# Antibody variants against a YdhG-like protein

The target is a YdhG-like domain-containing protein from Pseudoalteromonas: MSLKTQANQITLVECLHNVETKREDEAKTLLALFTKVTNEQAVVWGKDIIGFGHYTYKHNSGSSEKWPLTGFSPRKTKLCIYIMPGFEDETIKTLLNQLGKHSLGKSCLYITNLAKVDLTILAQIITRSLNIMQQRYPQL

The starting antibody Fv, with VH and VL each numbered sequentially: VH: QVQLVQSGAEVKKPGASVKVSCKAFGYTLTDFNIHWVRQAPGQGLEWVGWINFDTGETNYAQKFQGRVTMTRDTSISTAYMELSRLRSDDTAVYYCARRGYGGKQGVIWGQGTMVTVSS VL: DIQMTQSPSSVSASVGDRVTIACRASESIDDELNWYQQRPGKAPQLLIYAAGNLVSGVPSRFSGSGSGTDFTLTINSLQPEDFATYYCQQNLNGTVTFGGGTKLEIK

All structures and binding changes here are computed rather than measured, and reflect how a model rates each variant's interface.

## 1. VH G103R

With the starting design as the reference, what does VH G103R do in CDR-H3? Predicted affinity is lower. The glycine hydrogen-bonds through its backbone to target E40, so a positive side chain looks like a reasonable partner. However, the mutant cannot be placed reliably on the target, leaving the loss unexplained.

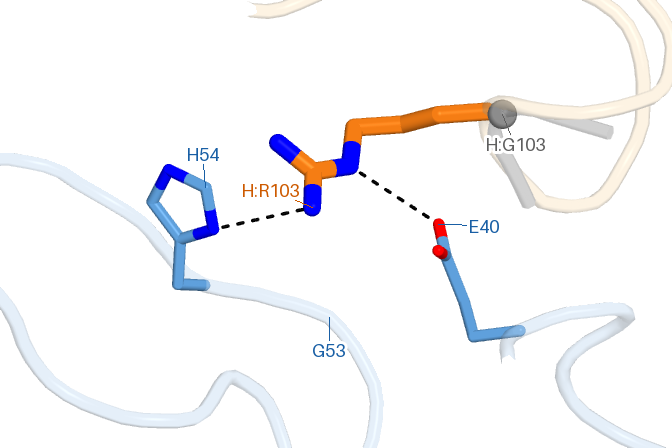
VH G103R near target E40, G53 and H54, with the old side chain in gray, the new one in orange and target residues in blue. The close-ups each come from a single predicted structure, whose polar contacts are dashed; the text counts only contacts that most of the models share.

## 2. VH Q105E

Does it matter if VH Q105E turns a CDR-H3 amide into an acid? The mutant scores about level with the reference, which stays. Either side chain rests against target N39, suggesting that this contact tolerates a charge. Elsewhere, VH R99 loses its hydrogen bond to target L140, and VL D30 its salt bridge to target K66.

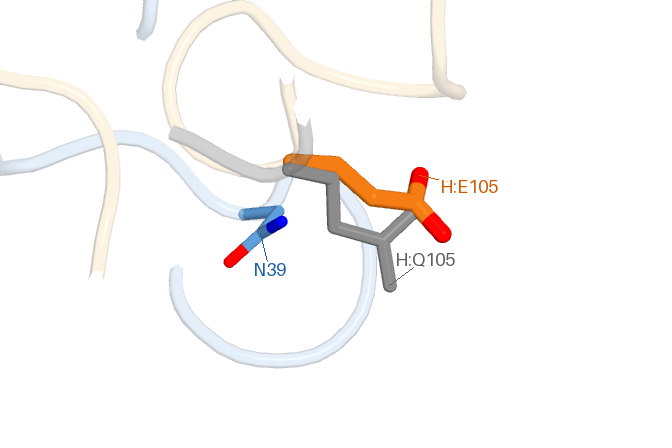
VH Q105E beside target N39.

## 3. VL E32D

What if VL E32D shortens a CDR-L1 side chain but keeps its charge? The predicted loss is large. The glutamate lies against target T56 and hydrogen-bonds to both it and target Q139. Aspartate may be too short to span them, though the mutant's position is too uncertain to confirm this.

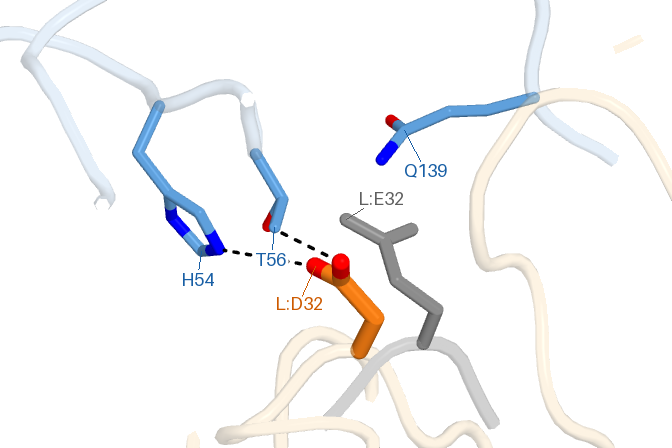
VL E32D with target H54, T56 and Q139.

## 4. VH K104H

How does a ring fare in CDR-H3, as in VH K104H? It is expected to hurt. Lysine's flexible chain lies along target N39 and Q41. No dependable arrangement emerges for the mutant, but a shorter, stiffer and mostly neutral histidine may follow that surface less well.

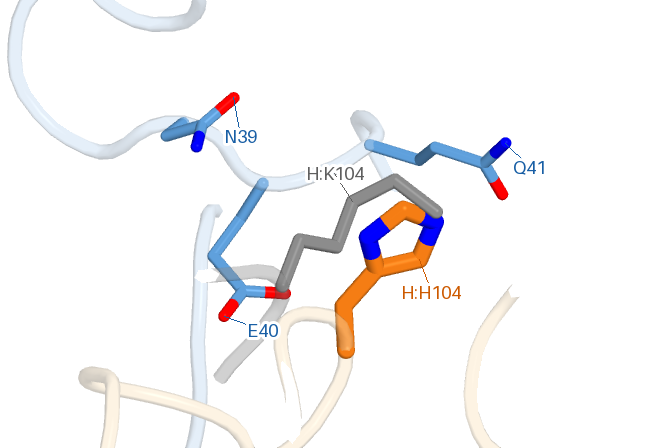
VH K104H near target N39, E40 and Q41.

## 5. VH G102N and VL D31N

What happens when VH G102N in CDR-H3 comes together with VL D31N in CDR-L1? Predicted affinity is far lower. In the reference, the glycine forms a backbone-to-backbone hydrogen bond with target T38, while the aspartate hydrogen-bonds to target H54 and forms a salt bridge with target K66.

One edit restricts the backbone and the other removes a charge. Either could be responsible, and the modelled complex is too uncertain to separate them.

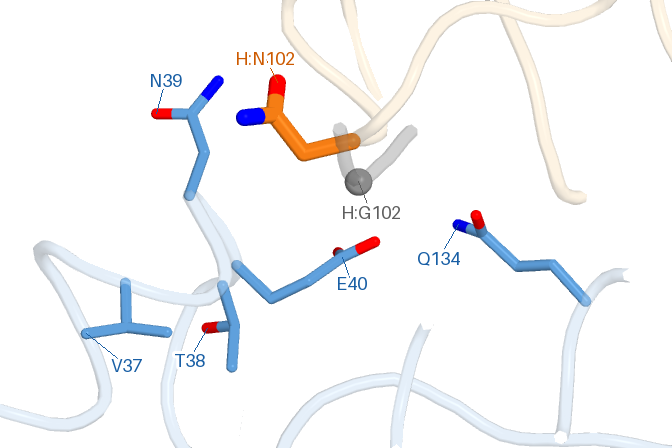
VH G102N with target V37, T38, N39, E40 and Q134.

## 6. VL L92T

How does VL L92T, a smaller and more polar residue in CDR-L3, compare? It scores far below the reference. The leucine only grazes target K58, and the mutant has no reliable placement, so the contacts do not explain the drop.

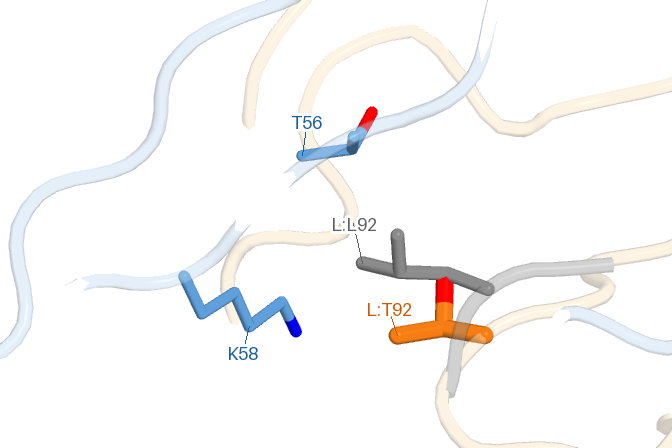
VL L92T near target T56 and K58.

## 7. VH H35M

What does VH H35M do in CDR-H1? It is expected to hurt considerably. Histidine hydrogen-bonds to the backbone of target Q139 and sits against L140, the target's last residue. Methionine offers a hydrophobic surface but no side-chain hydrogen-bond donor. That may be the cause, although how this mutant would sit is unclear.

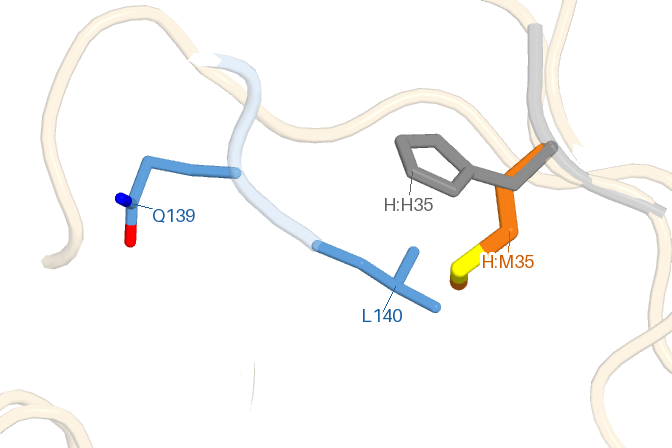
VH H35M laid onto the reference's pose, with target Q139 and L140.

## 8. VL N91R

And what of a long, charged side chain in CDR-L3, VL N91R? The result is a large predicted loss. Asparagine hydrogen-bonds to the backbone of target P138 and L140 while touching Q139 between them. Arginine plausibly crowds this tail, but there is no trustworthy complex in which to check.

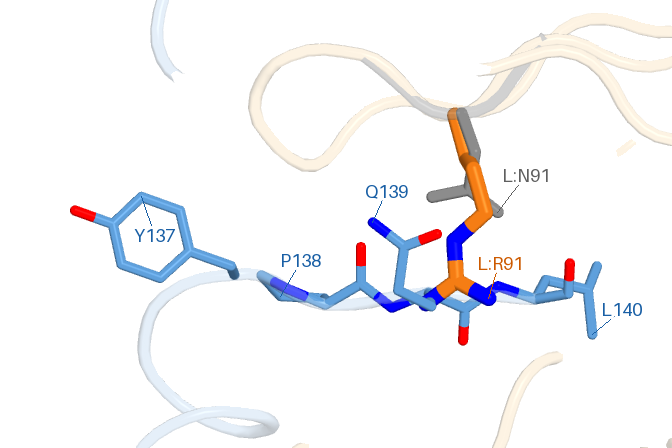
VL N91R laid onto the reference's pose, with target Y137, P138, Q139 and L140.

## 9. VH D31Q and VH F53T

What follows from pairing VH D31Q in CDR-H1 with VH F53T in CDR-H2? Predicted affinity is much higher, and this mutant becomes the reference. VH Q31 still lies against target N131 but lacks the aspartate's hydrogen bond. VH T53 brushes target Q135, whereas the phenylalanine had no consistent contact.

The clearer change is at unedited VH N33, which now rests on target Q135 and hydrogen-bonds to its side chain and backbone. Meanwhile, VH K104 leaves target Q41. The two edited loops may settle better against the target's last helix, but neither edit can be credited alone.

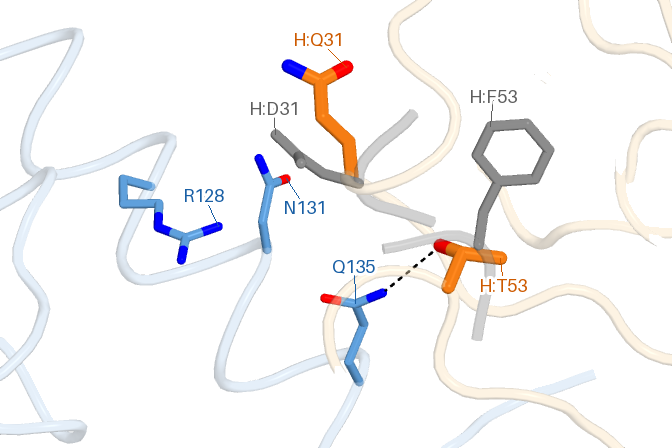
VH D31Q and VH F53T with target R128, N131 and Q135.

## 10. VH G103R

How does VH G103R fare on this new reference? It scores far below it and is dropped. Arginine hydrogen-bonds to target H54, but the glycine's backbone bond to target E40 is gone. VH H35 and R99 also lose hydrogen bonds to target Q139. New contacts, including those of VL E27 and L92 with target K58, apparently do not compensate.

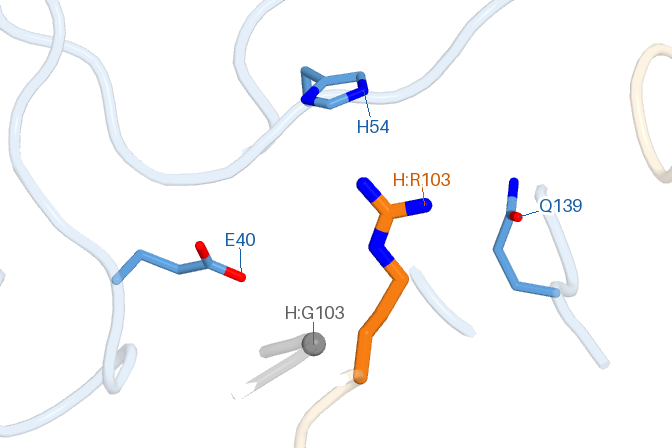
VH G103R with target E40, H54 and Q139.

## 11. VH N33P

What does a proline do in CDR-H1, as in VH N33P? It brings a predicted gain and is carried forward. The asparagine's hydrogen bonds to target Q135 give way to a ring nestled against target Q134, Q135 and P138. Nearby, VH F32 meets target Q134, and the VH T53 backbone picks up a hydrogen bond to target Q135. Close fit and a stiffer loop may be worth more here than the amide's bonds.

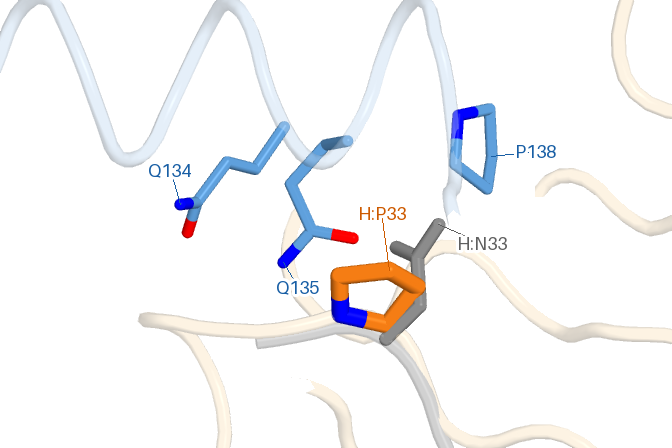
VH N33P with target Q134, Q135 and P138.

## 12. VL N91Q and VL N93Y

What if two CDR-L3 residues grow, through VL N91Q and VL N93Y? Predicted affinity is essentially unchanged, so neither edit is kept. Glutamine retains the hydrogen bond to the backbone of target L140 but not to that of P138. Tyrosine gives up a bond to the backbone of target K58 and spreads across target T56, K58 and S64. Broader packing may offset the lost polar contacts, though the separate effects are unknown.

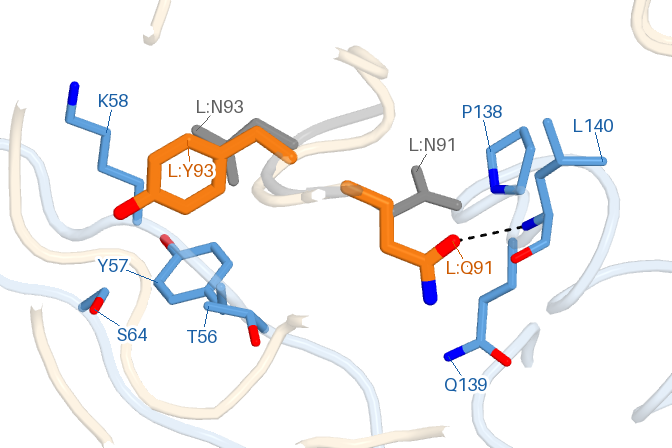
VL N91Q and VL N93Y with target T56, K58, S64 and P138 through L140.

## 13. VH G103R

With VH P33 in place, what does VH G103R do? This time it is expected to help, and it joins the reference. Arginine preserves the backbone hydrogen bond to target E40, adds a salt bridge to it and hydrogen-bonds to target H54. VL D31 loses its own bond to that histidine, and VH R99 loses contacts with the target's tail.

Only VH N33P distinguishes this mutant from the tenth. The proline may seat the antibody so that arginine can add to the E40 contact without displacing it.

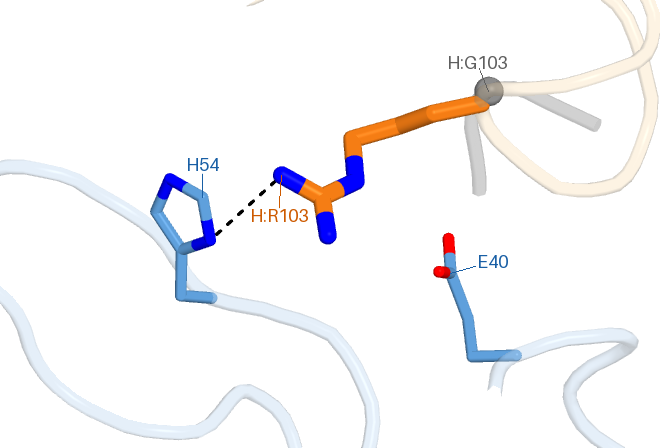
VH G103R with target E40 and H54.

## 14. VH Y101K

What comes of trading an aromatic ring for a positive charge in CDR-H3, through VH Y101K? The mutant scores above the reference and replaces it. Both residues lie against target V37 and N39. The side-chain hydrogen bond moves from the backbone of target V37 to that of K36, and the residue's own backbone switches partners from target N39 to Q134.

Lysine probably suits the exposed carbonyls at this helix end. VH R99 also gains a salt bridge to target E40, which may contribute, while VH H35 and R103 lose their hydrogen bonds to target Q139 and H54, respectively.

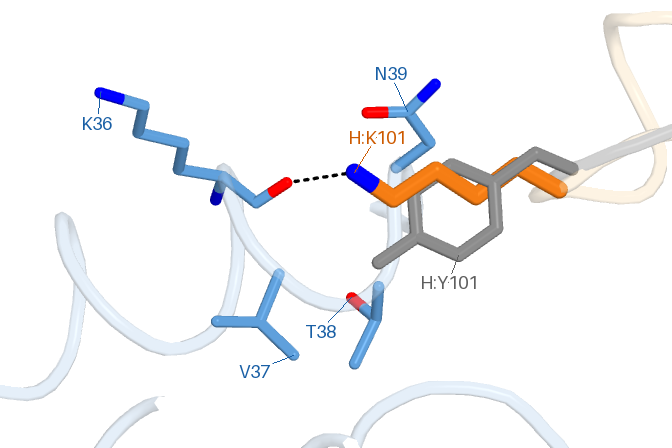
VH Y101K with target K36, V37, T38 and N39.

## 15. VH G102Q

What happens when VH G102Q adds a side chain between VH K101 and R103? There is a predicted loss, so glycine stays. Glycine only skims target T38, N39 and E40, whereas glutamine rests on N39 and hydrogen-bonds to its side chain and backbone. Yet VH R99 loses its salt bridge to target E40, VH K101 its bond to target K36, and VH Q31 its backbone bond to target N131. The local additions seem to cost more elsewhere than they return.

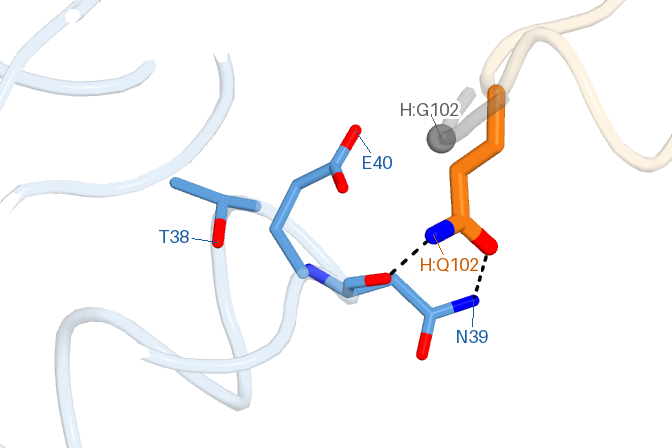
VH G102Q with target T38, N39 and E40.

## What the predictions favor

The best design is the fourteenth mutant, carrying VH D31Q, N33P, F53T, Y101K and G103R, with predicted affinity far above the start.

Its sequence is: VH: QVQLVQSGAEVKKPGASVKVSCKAFGYTLTQFPIHWVRQAPGQGLEWVGWINTDTGETNYAQKFQGRVTMTRDTSISTAYMELSRLRSDDTAVYYCARRGKGRKQGVIWGQGTMVTVSS VL: DIQMTQSPSSVSASVGDRVTIACRASESIDDELNWYQQRPGKAPQLLIYAAGNLVSGVPSRFSGSGSGTDFTLTINSLQPEDFATYYCQQNLNGTVTFGGGTKLEIK

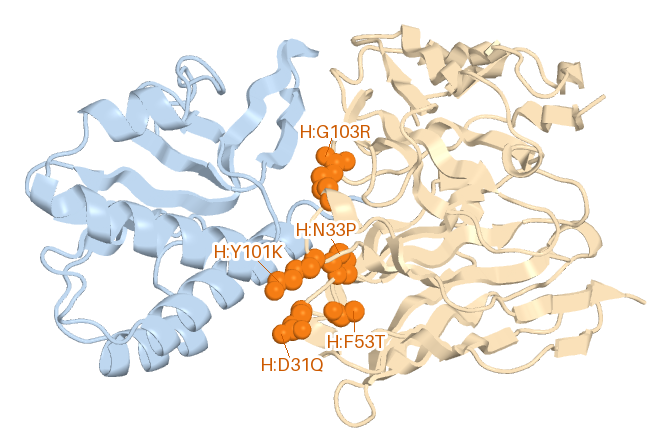
The whole final complex, with the target in pale blue, the binder in pale orange and side chains that differ from the start as orange spheres.

Along the target's last helix and nearby P138, the predictions favor close packing from VH F32 and P33, with VH Q31 and T53 supported only as a pair. Around target K36 to E40, they favor a positive CDR-H3 with VH R99, K101 and R103, and glycine at VH 102. VH R103 is favored only with VH P33 present.

At the target's tail, P138 to L140, they favor keeping the compact polar side chains of VH H35 and VL N91. Near target T56 and K66, the best design retains the acidic VL D30, D31 and E32, with the longer glutamate preferred at VL 32.

The predictions argue against methionine at VH 35, histidine at VH 104, arginine at VL 91 and threonine at VL 92, and against side chains at VH 102 that gain contacts at their neighbors' expense.